Mutating a minibinder against a DUF1330 domain-containing protein

Target, a DUF1330 domain-containing protein from Alphaproteobacteria: MFHMLTCFDLKPGTEIGAFRSSYSDFVKYMQSINLVEGTGPIGERQSDTAMDTDGERDHSFFVIMSFKDRAQVDEAVALLYAHDGPSEVAHKAVYWKVENPVFICWQDLD

Starting design, a 76-residue minibinder: VKKKKLTKKQRRRQRQREEAEELLEEGRERLKARGIPLDEDNEYFFQIIYQAASQGVLGKVAKYPRIRKFLKLLRQ

In silico complex, binder last:
């Protein structure tokens, strides 16, 4: 399985509830066309625990999106950037709400 | 409370973001001067390009044809 962590903030004036709604719609649509496998929960950083050791990033929110394999994620990205359609509209609704996103990708080891 | 000092990696990222913001503002001005509309689609591709440029990975998104077409439009 292939995973993409998104580390992000919200643009000023954006509530996490509005992001959650747009994100859910986006994932649901992409699942319906077999271009996303699933998502983990949206999380809020807990920087005051001893296990939060990263001094370089200050993002407030995190979420992991999962794909069957590298081919599925590559197809999903190609669709989002190639077509003026429902997938782009849904992605735009999410992408407009975030600030400073960082994406970290990995594939499960056998 | 003193402001936390940035690491070398954090300073590099900040410079990359500032440079990307300046370059994209120039691109917006070029499109405006040529009468090309700054609609939601253009702003969407600006944000994709800005995000990639600010992290030094513009080449990763520039391989997609619609993004390459938009980059050429910005550079005209």
């Amino acid at each position: 399985m292939f995973h993409m962590l998104t580390c992000f903030d919200l643009k000023p004036g954006t509530e996490i509830g509005a992001f959650r709604s747009s994100y859910s719609d986006f994932v649901k649509y992409m699942q319906s066309i077999n271009l996303v496998e699933g998502t983990g929960p949206i999380g809020e950083r807990q920087s005051d625990t001893a296990m939060d050791t990263d001094g370089e990033r200050d993002h407030s929110f995190f979420v992991i999106m999962s794909f069957k394999d590298r081919a599925q994620v590559d197809e999903a990205v190609a669709l989002l950037y190639a077509h003026d359609g429902p997938s782009e509209v849904a992605h735009k609704a999410v992408y407009w709400k975030v600030e400073n996103p960082v994406f970290i990708c990995w594939q499960d080891l056998d | 409370v003193k402001k936390k000092k940035l690491t070398k990696k954090q300073r590099r990222r900040q410079r990359q973001r500032e440079e990307a913001e300046e370059l994209l503002e120039e691109g917006r001005e070029r499109l405006k001067a040529r009468g090309i509309p700054l609609d939601e689609d253009n702003e969407y591709f600006f944000q994709i390009i800005y995000q990639a440029a600010s992290q030094g990975v513009l080449g990763k998104v520039a391989k997609y044809p619609r993004i390459r077409k938009f980059l050429k439009l910005l550079r005209q």

The site lay mainly on a helical stretch of the target that included Val77, Ala78, Tyr81, Ala82, Glu88, His91, Lys92 and Tyr95. Loop residues Glu56, His83 and Pro101 and strand residues Val102 and Phe103 completed it. The starting binder laid its second helix across this surface, while a loop and its fourth helix approached target Tyr81 and its first helix reached target Glu56.

All structures and binding effects described here were computed, and none was measured. Each trial mutated the baseline, meaning the best design up to that point, and was compared with it. Mutations always refer to the binder.

Trial 1 combined Y44F+R66D, and predicted binding was weaker. In the second helix, binder Tyr44 had packed against target Glu88, His91 and Tyr95 and formed a hydrogen bond to His91. In the fourth, binder Arg66 had rested on target Ala82. The mutations removed a hydroxyl and reversed a charge, but the variant could not be placed reliably on the target, so their effects could not be separated. The starting design remained the baseline.

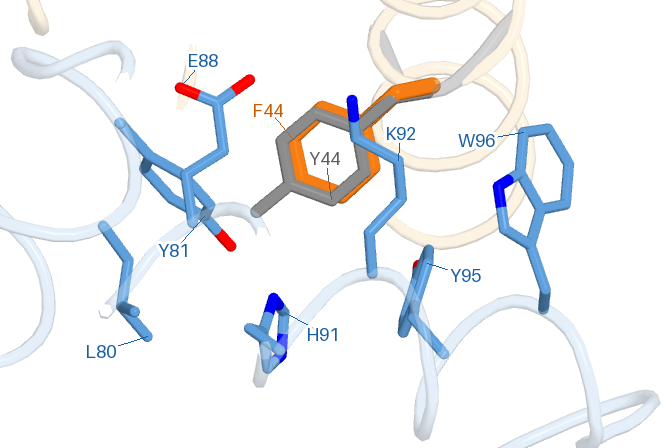
Y44F laid onto the earlier pose near target Glu88, His91 and Tyr95, with the old side chain in gray, the new one in orange and target residues in blue. Throughout, dashed lines are the polar contacts of just the one model drawn; the text counts only contacts that most of the models share.

Trial 2 made F45Y, which left predicted affinity about the same. Binder Phe45, in the second helix, had only grazed target Tyr81. The added hydroxyl formed a hydrogen bond to target Glu88, while binder Lys9 stopped packing on target Glu56. A new hydrogen bond need not be a net gain, since both partners must give up water to form it. The mutation was not kept.

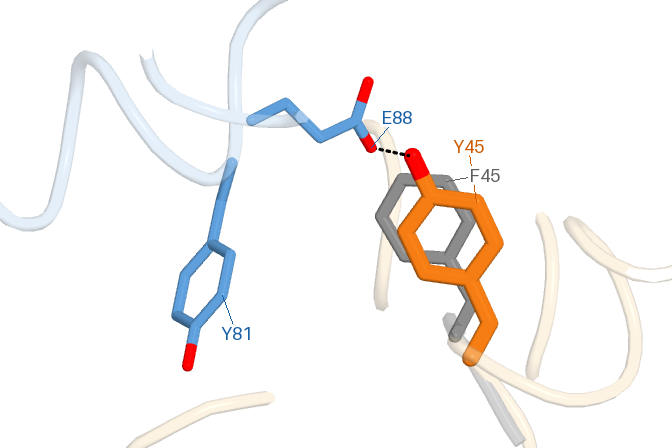
F45Y with target Tyr81 and Glu88.

In trial 3, D41M+E43M+I48V decreased predicted affinity. All three positions lay in the second helix. Binder Asp41 had formed a salt bridge with target Lys92, though close to the like-charged Glu88. Binder Glu43 had packed on target Trp96, and binder Ile48 on target Tyr81. No dependable model of the complex emerged. Losing the salt bridge or shortening the side chain against Tyr81 could each have contributed, and the set was dropped.

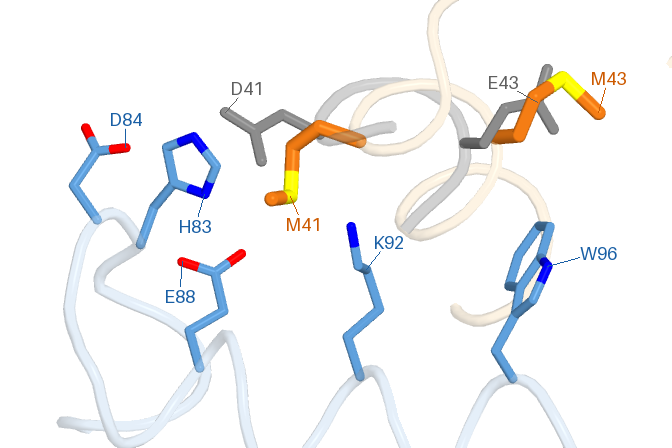
D41M and E43M near target Glu88, Lys92 and Trp96.

Trial 4 paired Y44F+Q47M, and predicted binding was much stronger. Without its hydroxyl, binder Phe44 lost the hydrogen bond to target His91 and the contact with Glu88, but it packed among Tyr81, His83, His91 and Tyr95. One helical turn along, binder Gln47 had lain against target Trp96, whereas Met47 packed on Tyr95. Two less polar side chains plausibly suited this cluster of rings, although the trial did not show how much each contributed.

This variant became the baseline, and its other contacts had changed too. Binder Glu40 now formed the salt bridge with target Lys92, binder Asp41 engaged target His83, and binder Arg13 paired with target Glu56.

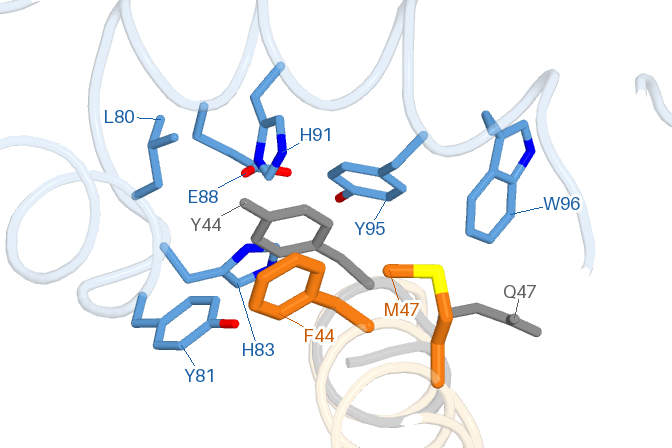
Y44F and Q47M among target Tyr81, His83, His91, Tyr95 and Trp96.

Trial 5 tested R66D alone, and predicted affinity fell sharply. In the new baseline, binder Arg66 packed on target Ala82 and formed hydrogen bonds to the backbone of Ala82 and His83. Arginine can donate to backbone carbonyls, whereas the shorter, negative aspartate cannot. That loss may have mattered in this particular baseline, but the variant's position on the target was too uncertain to tell. Arg66 stayed.

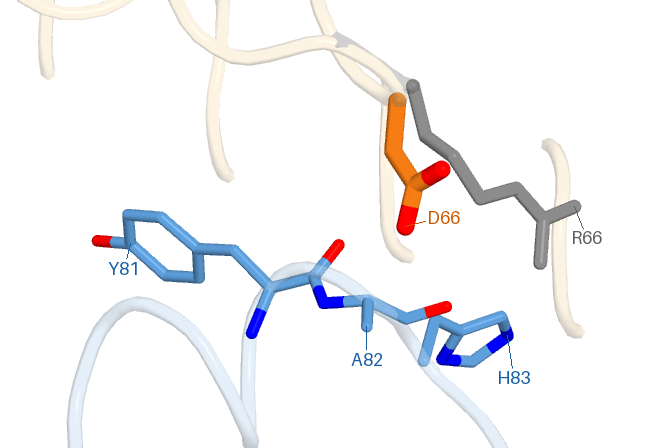
R66D laid onto the earlier pose beside target Tyr81, Ala82 and His83.

With E40D+R66D in trial 6, predicted binding was far weaker. Binder Glu40, in the second helix, kept its charge but lost a methylene group, which may have strained its reach to target Lys92. The complex was again unresolved. Because R66D alone had caused a large decrease, the trial said little about Asp40, and neither mutation was retained.

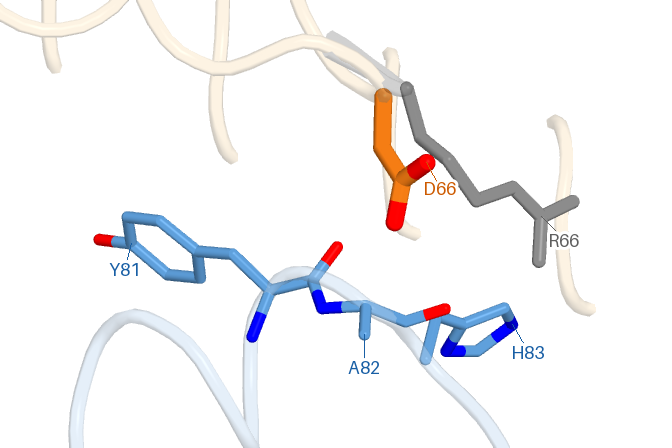
R66D overlaid on the earlier pose, with target Tyr81, Ala82 and His83.

Trial 7 introduced R13K+Y64M and gave a large decrease in predicted affinity. Binder Arg13, in the first helix, had formed a salt bridge with target Glu56, and binder Tyr64, in a loop, had covered target Val77, Ala78 and Tyr81. Lysine preserves the charge but not the forked hydrogen-bonding group of arginine, and methionine lacks the broad, rigid face of a ring. With no trustworthy structure for the variant, either explanation remained possible. The baseline was unchanged.

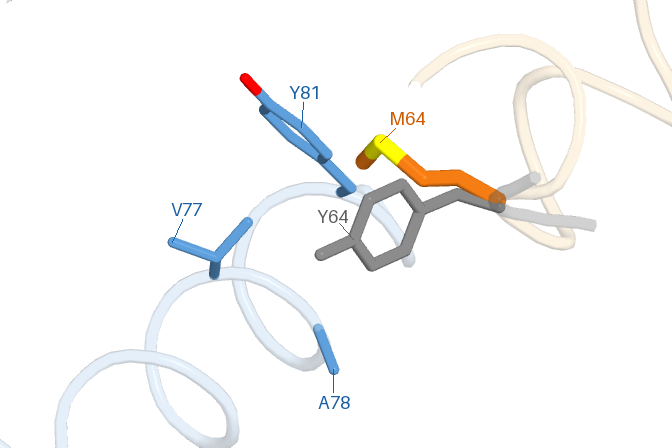
Y64M laid onto the earlier pose next to target Val77, Ala78 and Tyr81.

Trial 8 made the single mutation D41K, and predicted binding weakened. Binder Asp41 had both packed on target His83 and formed a hydrogen bond to it. Lys41 kept the packing but lost the bond, which suggested that a short carboxylate was a better partner for this histidine than a long, positive side chain. Asp41 was retained.

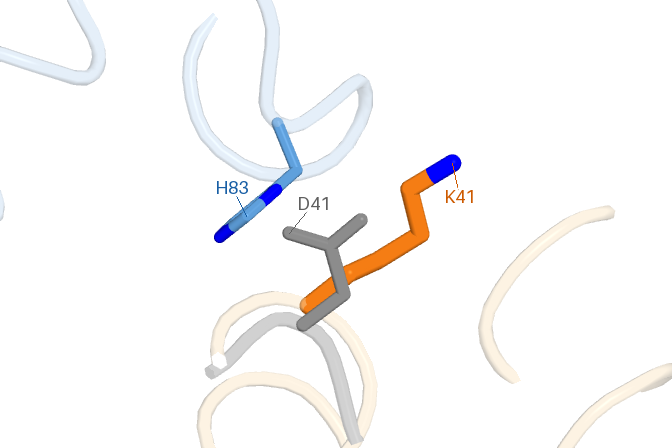
D41K beside target His83.

Q55N, in trial 9, lowered predicted affinity. Binder Gln55, farther along the second helix, had formed a hydrogen bond to the backbone of target Pro101. Asparagine carries the same amide on a shorter stem, and it made no lasting contact with the target. Binder Glu43 gained packing on target Trp96, as did binder Gln51 on target Phe103, but this apparently did not make up for the lost reach. The baseline kept Gln55.

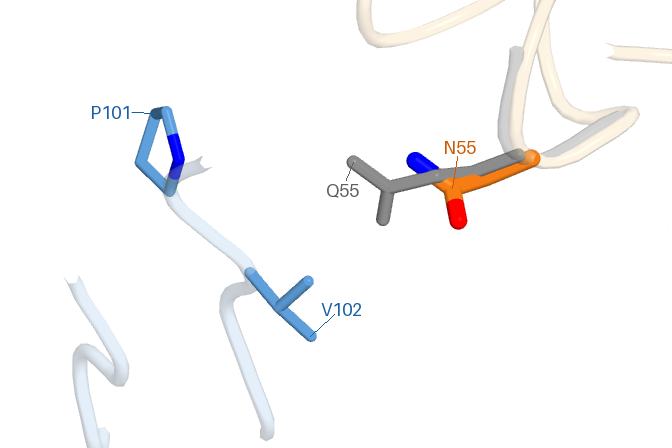
Q55N near target Pro101 and Val102.

Trial 10 combined E40Y+F44Q, and predicted binding was much weaker. Tyrosine at binder position 40 could not form a salt bridge with target Lys92. Glutamine at position 44 replaced the ring that had sat among target Tyr81, His83, His91 and Tyr95 with a polar amide. Either change could have been costly, and no convincing bound arrangement was found. Both were discarded.

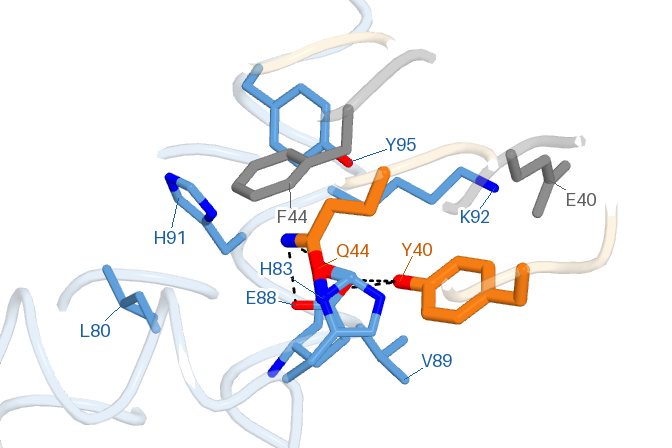
F44Q and E40Y near target His83, His91, Lys92 and Tyr95.

For D41E+M47Y in trial 11, predicted affinity decreased. Binder Glu41 still packed on target His83 but, like Lys41, made no hydrogen bond to it. Binder Tyr47 packed on target Tyr95, as methionine had. Elsewhere, binder Lys9 gained a salt bridge with target Glu56, while binder Glu40 came close to the like-charged target Glu88. Together with trial 8, this hinted that length mattered at position 41 as well as charge, though Tyr47 may have shared the cost. The pair was not kept.

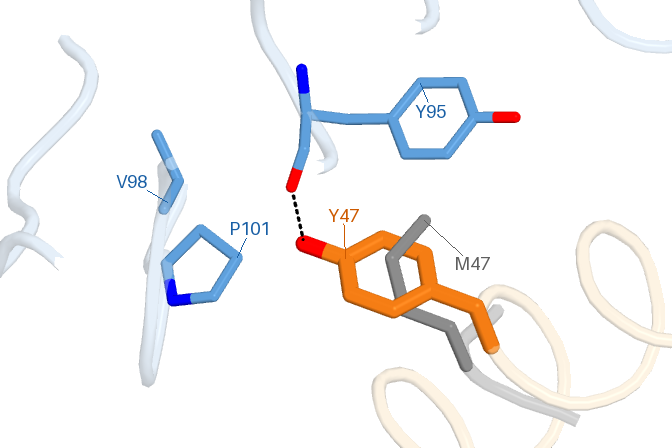
M47Y with target Tyr95, Val98 and Pro101.

Trial 12 made E40R+V61A+R66K, and predicted affinity dropped steeply. Arginine at binder position 40 put a positive charge where target Lys92 had met a negative one. Binder Val61, in the third helix, had only brushed target Tyr81, and alanine was smaller still. Binder Lys66 kept its charge but might not have reproduced the bonds from arginine to the backbone of target Ala82 and His83. The model was too uncertain to distinguish these possibilities, and the baseline stood.

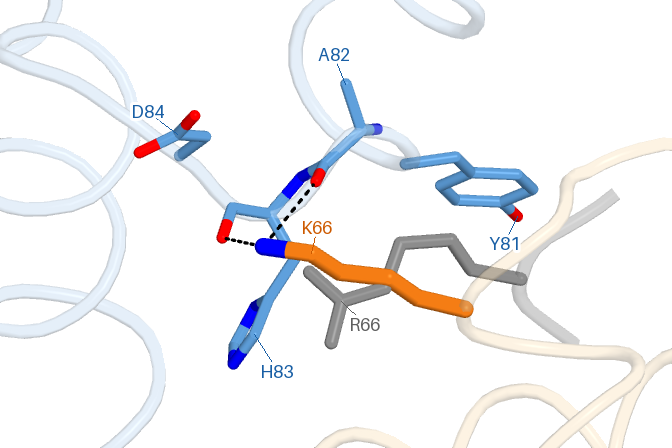
R66K beside target Tyr81, Ala82, His83 and Asp84.

In trial 13, R13K+F45L gave far weaker predicted binding. The mutations altered the binder's salt bridge to target Glu56 and removed the Phe45 ring, which in this baseline packed on target His83. No clear binding mode remained. Both variants containing R13K had fared poorly, but each carried another mutation that removed an aromatic ring, so lysine could not be singled out. Neither change was carried forward.

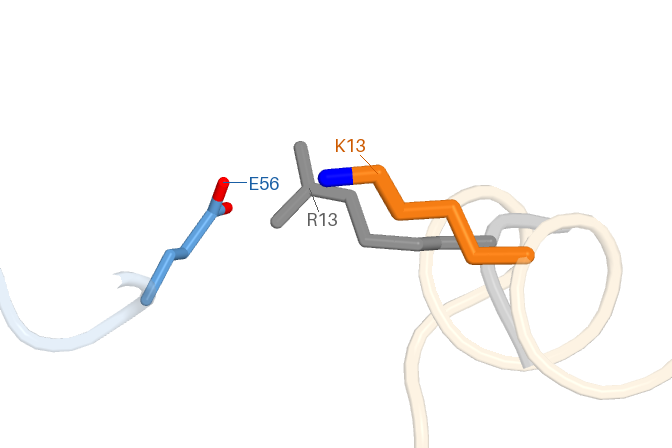
R13K near target Glu56.

Trial 14 introduced L38N+Q51N+R66D, and predicted binding was stronger. Binder position 38, in a loop, made no persistent target contact as either leucine or asparagine. In the second helix, binder Gln51 had packed on target Pro101, whereas Asn51 only skimmed Pro101 and Phe103. Binder Asp66 gave up the backbone hydrogen bonds of arginine and packed on target Tyr81 and Ala82, and binder Arg13 lost its salt bridge with target Glu56.

These contacts did not explain the gain. Since R66D alone had been very unfavorable in the same baseline, its effect seemed to depend on L38N, Q51N or both. All three mutations entered the new baseline.

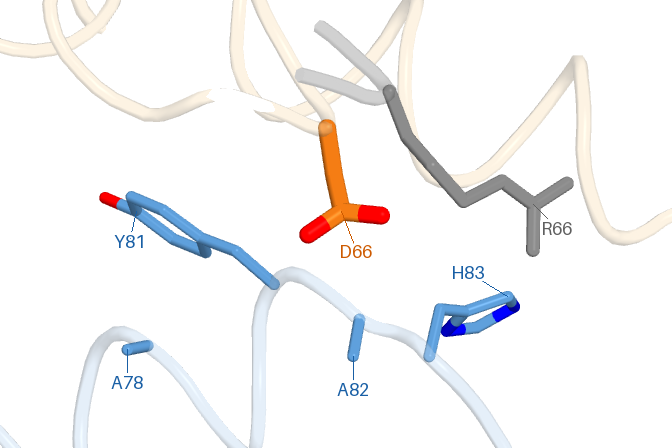
R66D with target Ala78, Tyr81, Ala82 and His83.

Trial 15 combined K9L+F44M+I67E, which decreased predicted affinity. In the first helix, binder Leu9 kept little of the contact that lysine had made with target Glu56. Binder Met44 left the cluster of target rings and packed on Lys92. In the fourth helix, binder Glu67 still packed on target Tyr81, as isoleucine had, and added packing and a hydrogen bond with His83.

The whole binder also shifted. Its Asp41 left target His83 for a salt bridge with Lys92, and its Ile48 came away from Tyr81, while its Glu40 and Glu43 gained packing on target Lys92 and Trp96, respectively. The new contacts seemed a poor exchange for those around the rings, and the variant was set aside.

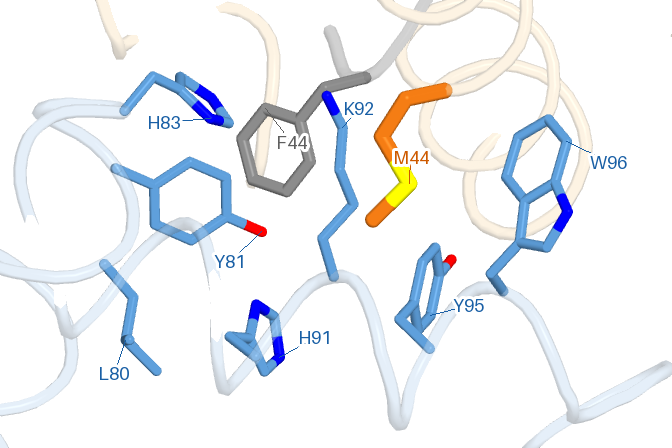
F44M among target Tyr81, His83, His91, Lys92 and Tyr95.

With E40R+F44I in trial 16, predicted binding became much weaker. Binder Arg40 again put a positive charge in place of the salt-bridge partner of target Lys92. Binder Ile44 was hydrophobic, but its branched shape could not offer the target's rings the flat surface of phenylalanine. The variant had no reliable docked structure, so the cause stayed open and the baseline was retained.

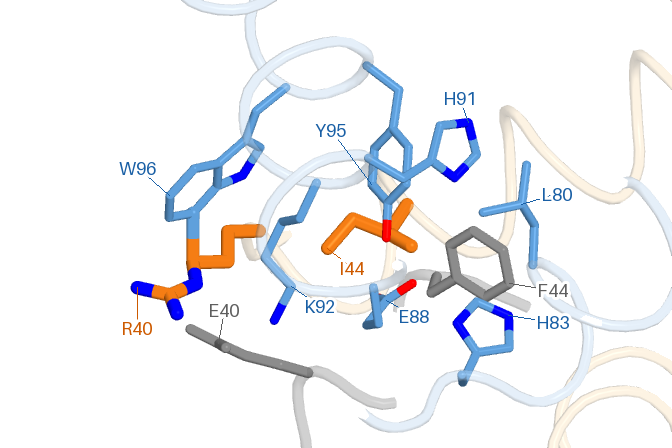
F44I and E40R near target His83, His91, Lys92 and Tyr95.

Trial 17 made F45Y in the current baseline, and predicted affinity increased. Binder Phe45 had been only lightly in contact with target Tyr81 and His83. Tyr45 formed a hydrogen bond to the backbone of Tyr81. In trial 2, the same hydroxyl had met target Glu88 with no benefit, so the intervening mutations had probably placed it beside a more useful partner. This variant became the baseline.

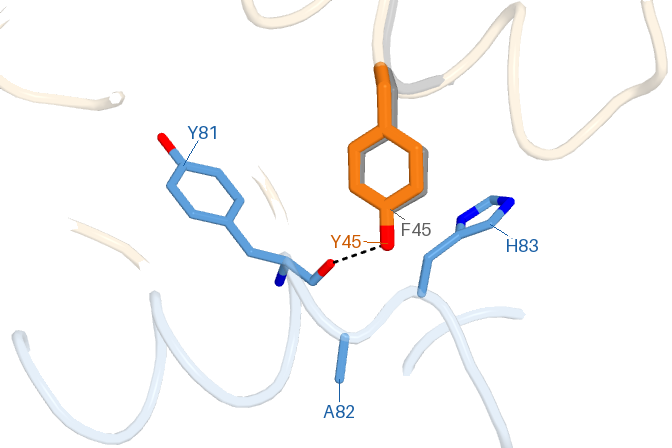
F45Y with target Tyr81, Ala82 and His83.

Trial 18 made M47L+I48M, and predicted affinity decreased greatly. Binder Met47 had packed on target Tyr95, and binder Ile48 on target Tyr81. Both replacements were hydrophobic and similar in size to the originals, but they added a branch at one position and removed one at the other. Shape may therefore have mattered, although the complex could not be modelled well enough to check. The mutations were not kept.

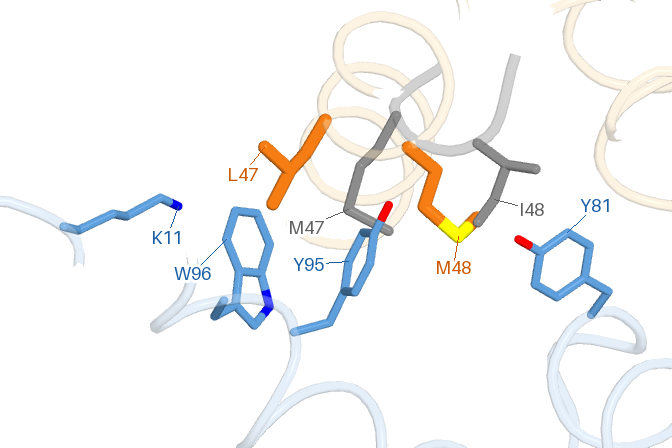
M47L and I48M near target Tyr81, Tyr95 and Trp96.

The best design overall came from trial 17 and carried L38N+Y44F+F45Y+Q47M+Q51N+R66D. Its predicted binding was far stronger than that of the starting design, and its interface was modelled with confidence.

Final design: VKKKKLTKKQRRRQRQREEAEELLEEGRERLKARGIPNDEDNEFYFMIIYNAASQGVLGKVAKYPDIRKFLKLLRQ

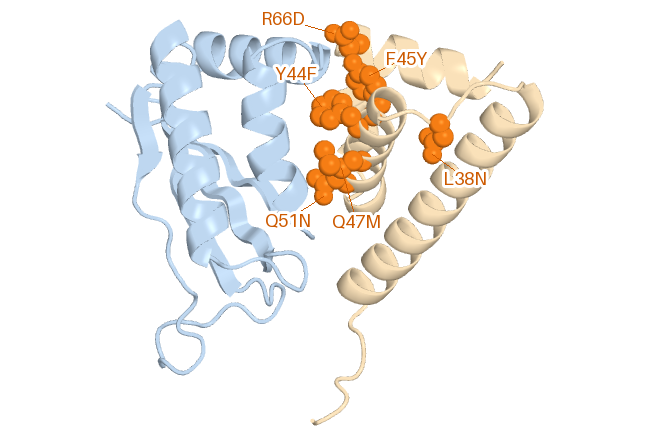
The final complex, with the target in pale blue, the binder in pale orange and the side chains that differ from the start as orange spheres.

For this target, the predictions favored close packing around Tyr81, His83 and Tyr95. Binder Phe44 lay among these rings and Met47 rested on Tyr95. Binder Ile48, Val61, Tyr64 and Ile67 surrounded target Tyr81, with Tyr64 also covering Val77 and Ala78. This suggested aromatic rings at positions 44 and 64 and well-fitting hydrophobic side chains at the others. Variants with glutamine, methionine or isoleucine in place of Phe44 all had weaker predicted binding, though each carried other mutations.

Around that core, the predictions favored polar groups with the right reach: a short aspartate at binder position 41 for target His83, a tyrosine at 45 for the backbone of Tyr81, and a glutamine at 55 for the backbone of Pro101. They also supported a glutamate at 40 opposite target Lys92, though it was never changed alone. They argued against lengthening Asp41, shortening Gln55, placing a positive charge at 40 or assuming that similar hydrophobic residues were interchangeable. Aspartate at 66 was favored only alongside Asn38 and Asn51, and Tyr45 only in the later baseline, so neither should be expected to help in another design without being tested there.